# Substitutions in a minibinder against a Limosilactobacillus SDR family oxidoreductase

Target sequence (possibly one domain of the enzyme): MQHRLHQFRGGLTGVINQADYYASKSGIIGLTRALALEFAKQGVRVNAIAPGMIMTDMLRGVNQDELNALAATIPEDFIGDVKDIAGALGYILTAGYLTGQVISPNGGFVLS

Starting minibinder, 65 residues: MTNEEMAERLRKALGIPVQVIDGEKGRALVYLPRPKELSEENRRALREIVAERRKEQPVTLNLIP

The site comprised a largely hydrophobic helical face of the target (I28, L31, L35, F39), an adjacent strand (V46 to A50), and flanking helices bearing F8, L89 and L93. The binder's third strand paired with the target strand, its second helix lay against target L35, E38 and F39, and its second strand reached target L89 and L93.

All structures and outcomes were computed, not measured. Each design was built on and compared with the working design, the best so far, and substitutions were carried forward only where stated.

## 1. E24->G

Binder E24, in the first strand, had no stable contact with the target. The net result of E24->G was improved predicted binding, and it was carried forward. Glycine made no contact either, although binder T60 gained a hydrogen bond to the backbone of target R45 and binder L61 left target V44. Any benefit was probably indirect.

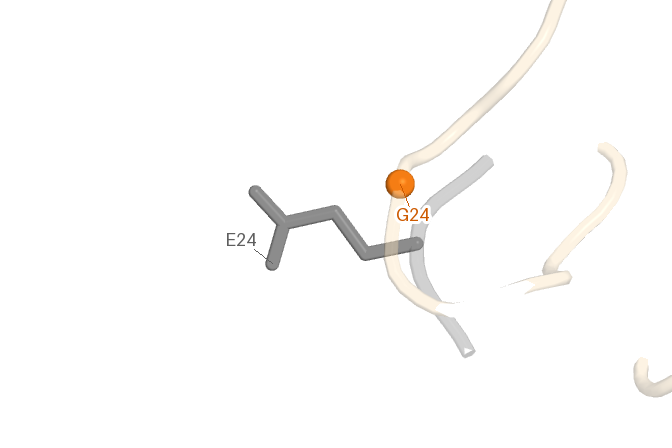
E24->G, with no target residue near enough to draw; close-ups show the old side chain in gray, the new one in orange and target residues in blue. The close-ups each come from a single predicted structure, whose polar contacts are dashed; the text goes by what most predictions agree on, which may be fewer bonds.

## 2. L38->G

Binder L38, in the loop before the second helix, rested against target L31. Owing to L38->G, the modelled complex weakened. No reliable binding mode emerged. Glycine probably uncovered part of the hydrophobic face and loosened the loop.

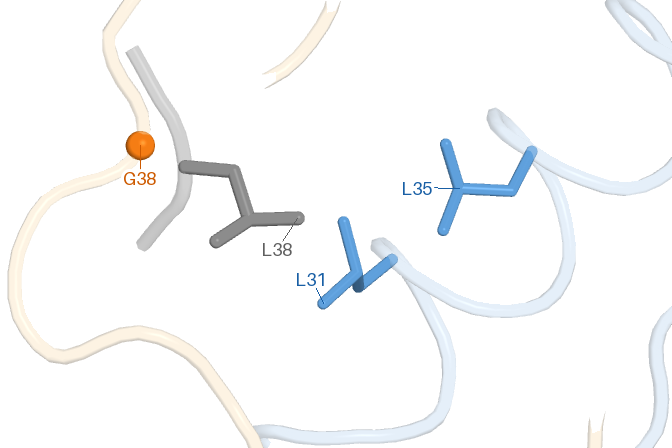
L38->G beside target L31 and L35.

## 3. P35->I

Binder P35, in the same loop, contacted target I28 and L31. With P35->I, the binder was predicted to bind about as before. Isoleucine kept target L31 but lost I28, suggesting that this position had some latitude among nonpolar residues.

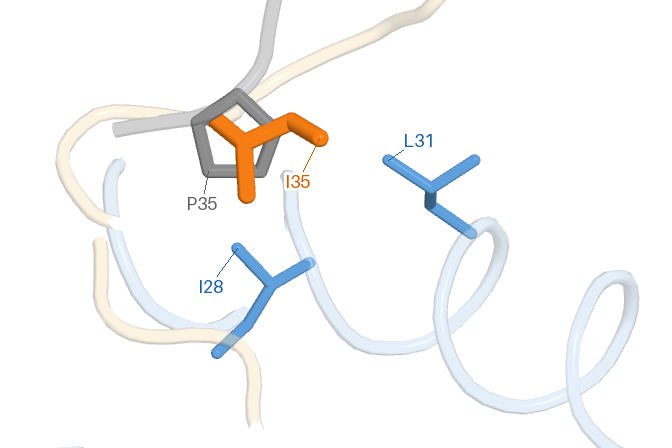
P35->I beside target I28 and L31.

## 4. L32->E and R43->E

Binder L32, in the second strand, had no persistent target contact, while R43, in the second helix, formed a salt bridge with target E38. Carrying both substitutions, the binder was severely impaired in predicted binding and could not be placed with confidence. Glutamate at 43 would be expected to repel target E38, but a charge at 32 might also have disturbed the fold, and the two effects were not separated.

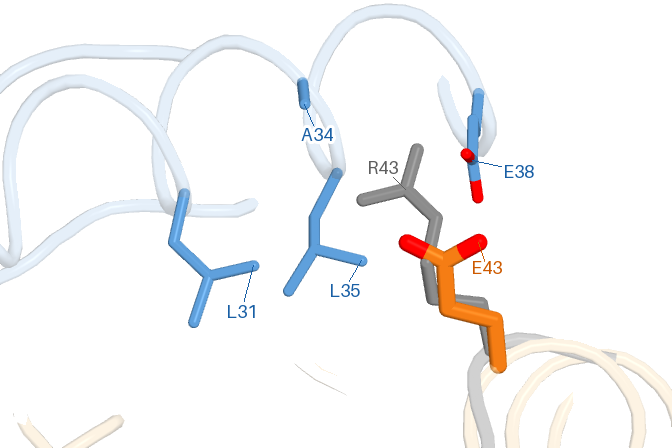
R43->E, laid onto the earlier pose, near target L35 and E38.

## 5. L61->F

Binder L61, in the third strand, touched target F39 and V46 and formed backbone hydrogen bonds with R45 and N47. Overall, L61->F gave poorer predicted binding. Phenylalanine preserved the strand pairing and the V46 contact but exchanged target F39 for V44. Binder V59 replaced V50 against target V44, and binder L63 lost target L35. The ring was probably too bulky to sit without disturbing its neighbours.

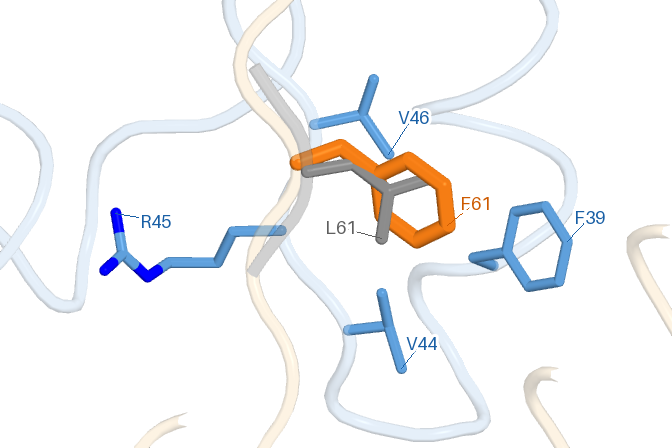
L61->F among target F39, V44, R45 and V46.

## 6. P33->I

Binder P33, in the second strand, did not consistently touch the target. As a result of P33->I, the modelled complex strengthened, and the substitution joined the working design. Isoleucine also lacked stable contacts, so the interface offered no explanation. A β-branched residue may have suited the strand better than proline.

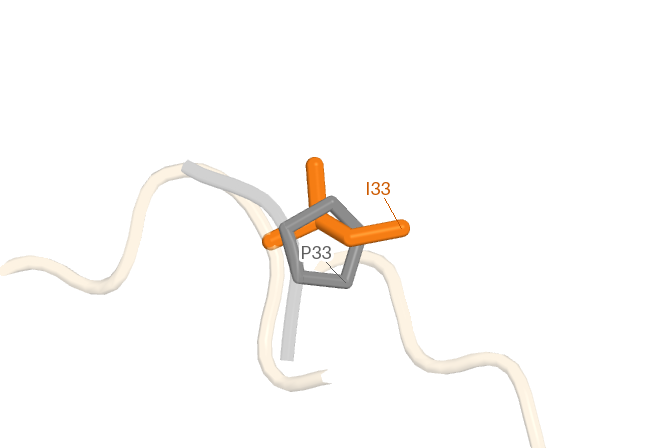
P33->I, with no target residue within drawing range.

## 7. I64->A

Binder I64, in the third strand, lay against target F8. With I64->A, the binder was expected to bind far less readily. Its position on the target became uncertain. Alanine was probably too short to supply the hydrophobic packing that supported this end of the strand.

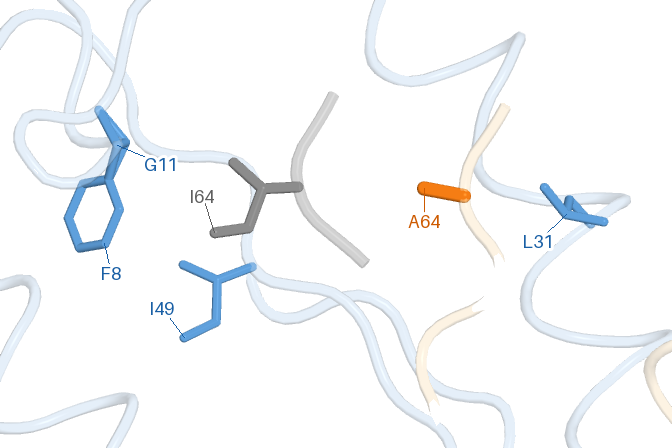
I64->A, laid onto the earlier pose, near target F8, G11 and I49.

## 8. Q19->E and V59->A

Binder Q19, in the first strand, had no lasting target contact, and V59, in the third, only grazed target G43, V44 and R45. Bearing both substitutions, the binder was greatly impaired in predicted binding. No dependable complex was obtained. Such marginal contacts did not explain the loss, and this design alone could not assign it to either substitution.

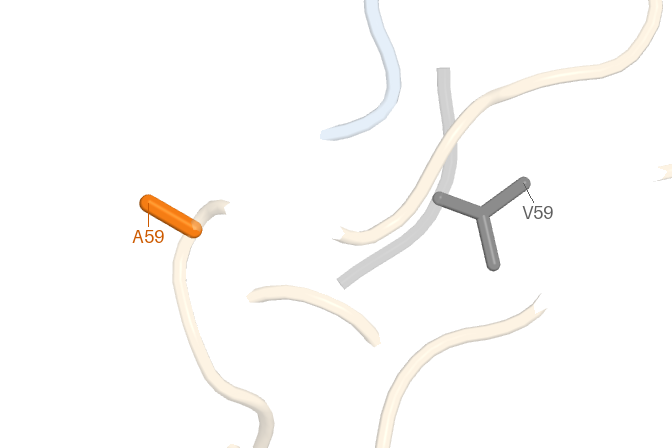
V59->A, laid onto the earlier pose, with no target residue close enough to show.

## 9. L63->W

Binder L63, in the third strand, sat among target I28, L31, T32, L35 and A48, with backbone hydrogen bonds to N47 and I49. The outcome of L63->W was much poorer predicted binding, with no reliable placement. A pocket this enclosed probably could not admit an indole ring without forcing the paired strands apart.

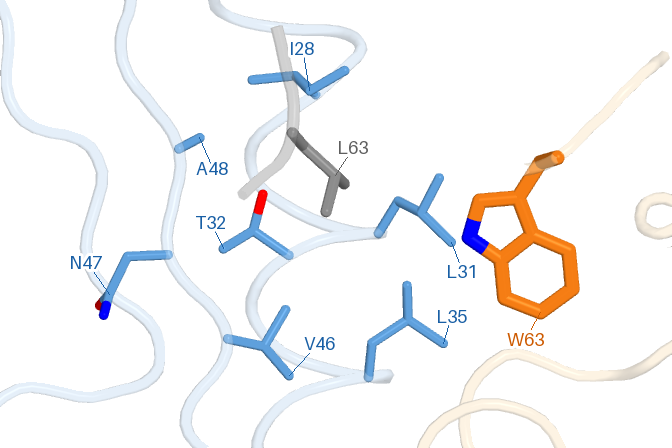
L63->W, laid onto the earlier pose, among target I28, L31, T32, L35 and A48.

## 10. L46->I

Binder L46, in the second helix, contacted target L35 and F39. Owing to L46->I, the complex was predicted to weaken. Isoleucine retained only F39. Elsewhere, binder R43 gained packing against target E38, and binder L29 lost target L89. Branching closer to the backbone apparently kept the side chain from reaching target L35, despite its unchanged volume.

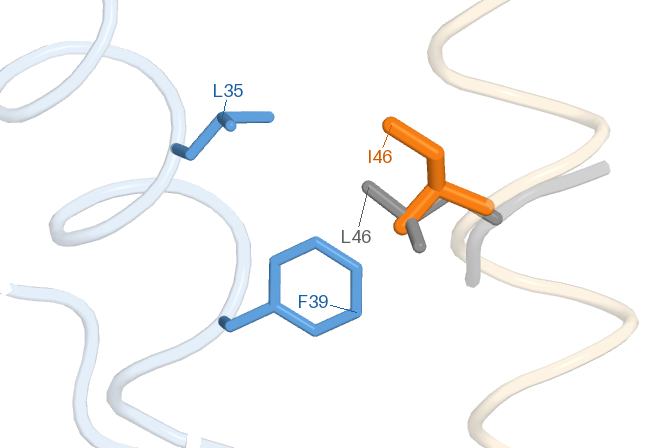
L46->I beside target L35 and F39.

## 11. L61->Y

Binder L61 packed against target F39 and V46 within the strand pairing. With L61->Y, the binder was predicted to bind much less readily. The model settled on no trustworthy arrangement. As with phenylalanine, aromatic bulk was the likely problem, perhaps aggravated by a hydroxyl in nonpolar surroundings.

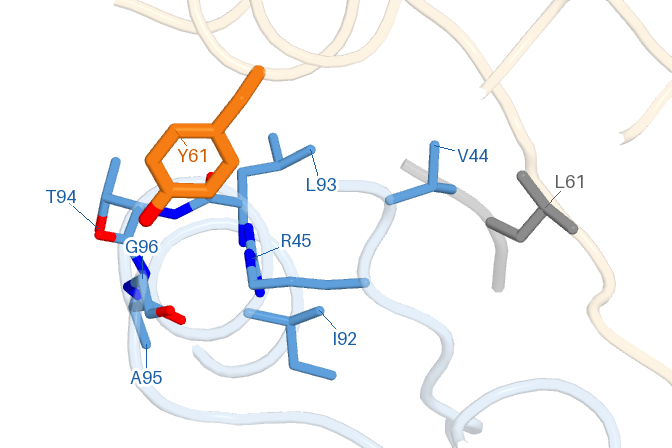
L61->Y, laid onto the earlier pose, near target V44, R45, I92 and L93.

## 12. L29->R

Binder L29, in the second strand, lay against target L89 and L93. Carrying L29->R, the binder was impaired in predicted binding. Arginine kept both contacts and added a hydrogen bond to the backbone of target L89, while binder I64 gained target L12 and binder V50 lost target V44. The new bond probably did not repay the cost of placing a charge against a hydrophobic patch.

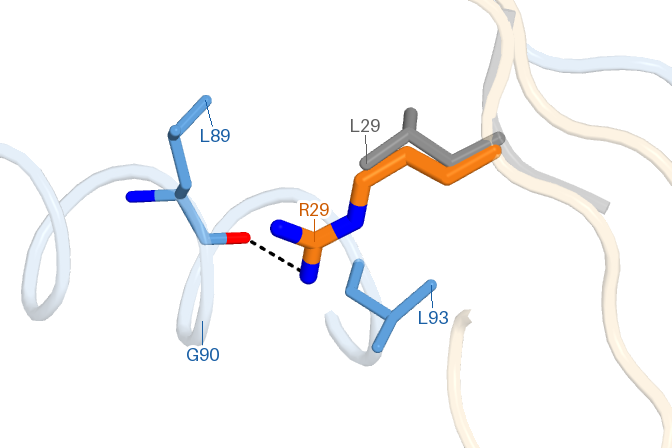
L29->R beside target L89, G90 and L93.

## 13. Y31->F and R47->K

Binder Y31, in the second strand, touched target L89. Binder R47, in the second helix, formed a salt bridge with target E38 and leaned on F39. Together, the substitutions improved predicted binding, and both were carried forward. Phenylalanine contacted target F8 as well as L89, and lysine kept arginine's interactions while also packing against E38. Binder T60 lost its hydrogen bond to target R45. Removing the hydroxyl may have suited the nonpolar surface, but this design did not separate the contributions.

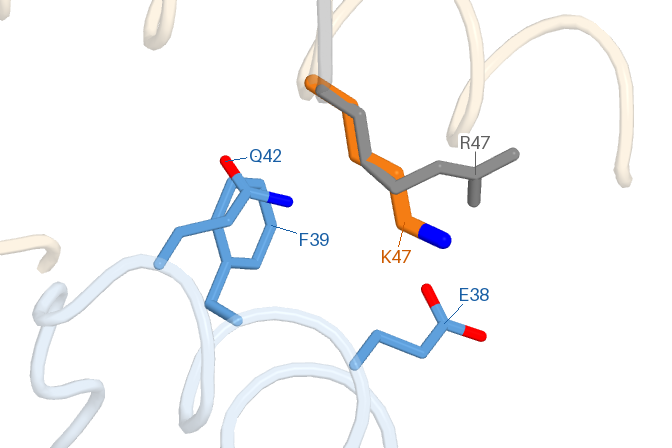
R47->K beside target E38, F39 and Q42.

## 14. K47->R

Binder K47 lay against target E38 and F39 and formed a salt bridge with the former. After the reversion K47->R, the modelled complex held about as before, and lysine was retained. Arginine kept the salt bridge and the F39 contact. Binder D22 gained a salt bridge with target R4, binder I33 and I64 reached target G10 and G11, respectively, and binder R54 lost its hydrogen bond to target Q42. Either cation apparently served, pointing to Y31->F as the main source of the preceding gain.

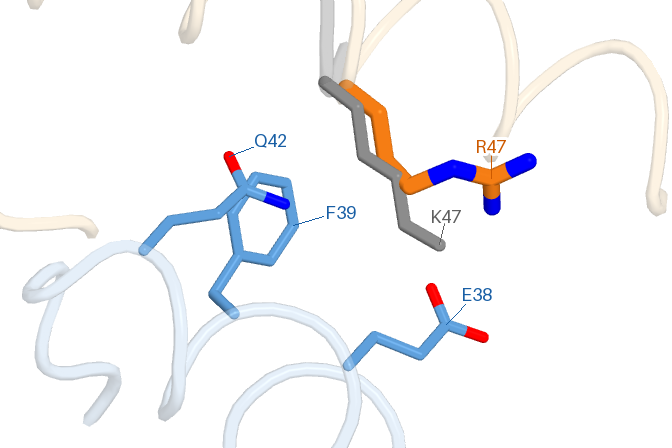
K47->R beside target E38, F39 and Q42.

## 15. Q19->E

Binder Q19 now brushed target Q7 and F8. With Q19->E alone, the binder was expected to bind much as before. Glutamate packed against target F8, binder T60 regained its hydrogen bond to target R45, and binder N62 touched target A48. This tolerance suggested that the loss in design 8 arose from V59->A or the combination, although the working design had since changed.

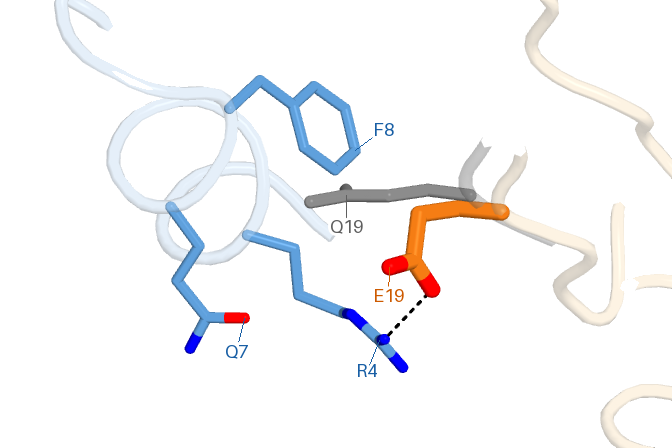
Q19->E near target R4, Q7 and F8.

## 16. R27->F

Binder R27, in the second strand, rested on target L93. Carrying R27->F, the binder was markedly impaired in predicted binding, and no convincing complex formed. The earlier contact did not account for a loss this large. A rigid ring may have fitted poorly where a flexible chain could touch leucine while keeping its charge solvated.

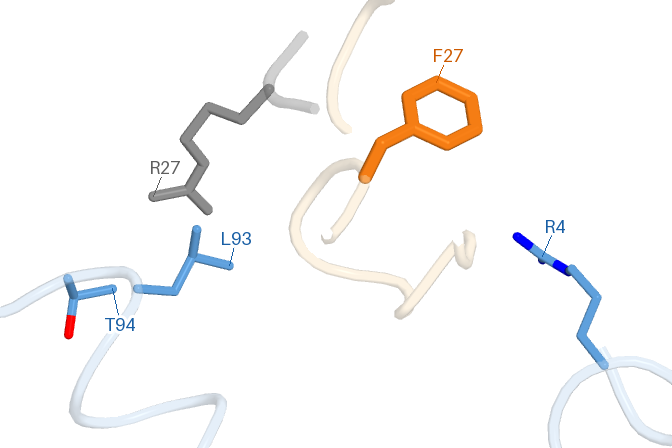
R27->F, laid onto the earlier pose, near target R4, L93 and T94.

## 17. G23->L and V50->Y

Binder G23, in the first strand, made glancing contact with target L93, and V50, in the second helix, touched target F39 and V44. The combined result was far poorer predicted binding, with the binder's placement unresolved. Both substitutions added bulk, so crowding at either position could have been responsible.

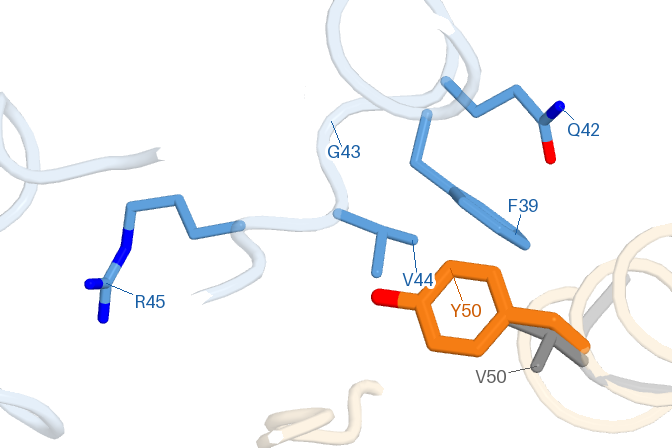
V50->Y, laid onto the earlier pose, near target F39, Q42 and V44.

## What the predictions favored

The best design overall was design 13, which combined E24->G, Y31->F, P33->I and R47->K. Its interface was modelled with confidence, and its predicted binding was far better than that of the starting design.

Final sequence: MTNEEMAERLRKALGIPVQVIDGGKGRALVFLIRPKELSEENRRALKEIVAERRKEQPVTLNLIP

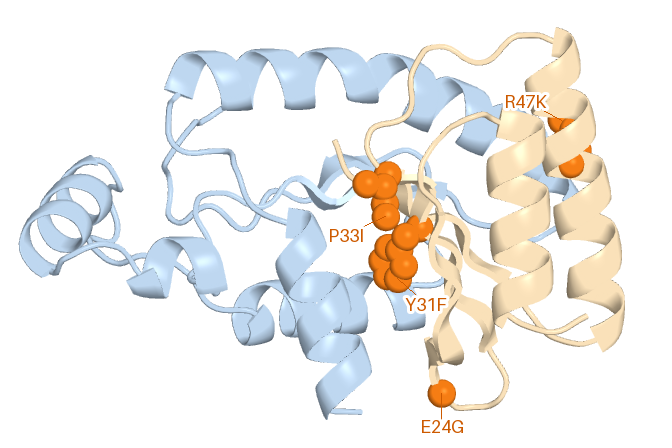
The final complex, with the target in pale blue, the binder in pale orange and side chains that differ from the start as orange spheres.

The predictions favored a binder strand paired with target R45, N47 and I49, with leucines at binder positions 61 and 63 fitted against the hydrophobic face. Around this core, they favored leucine at 38 and 46 to cover target L31, L35 and F39, and a substantial nonpolar side chain such as isoleucine at 64. The patch of target F8, L89 and L93 was best served by binder L29 and F31, with R27 at its edge. Target E38 was complemented by binder R43 and by either lysine or arginine at 47. Away from direct contact, glycine at 24 and isoleucine at 33 were preferred.

The predictions disfavored aromatic rings at binder positions 27, 61 and 63, truncation at 38 or 64, β-branching at 46 and a positive charge at 29. Glutamate at 32 or 43, alanine at 59 and added bulk at 23 or 50 were also suspect, although each was tested only as part of a pair.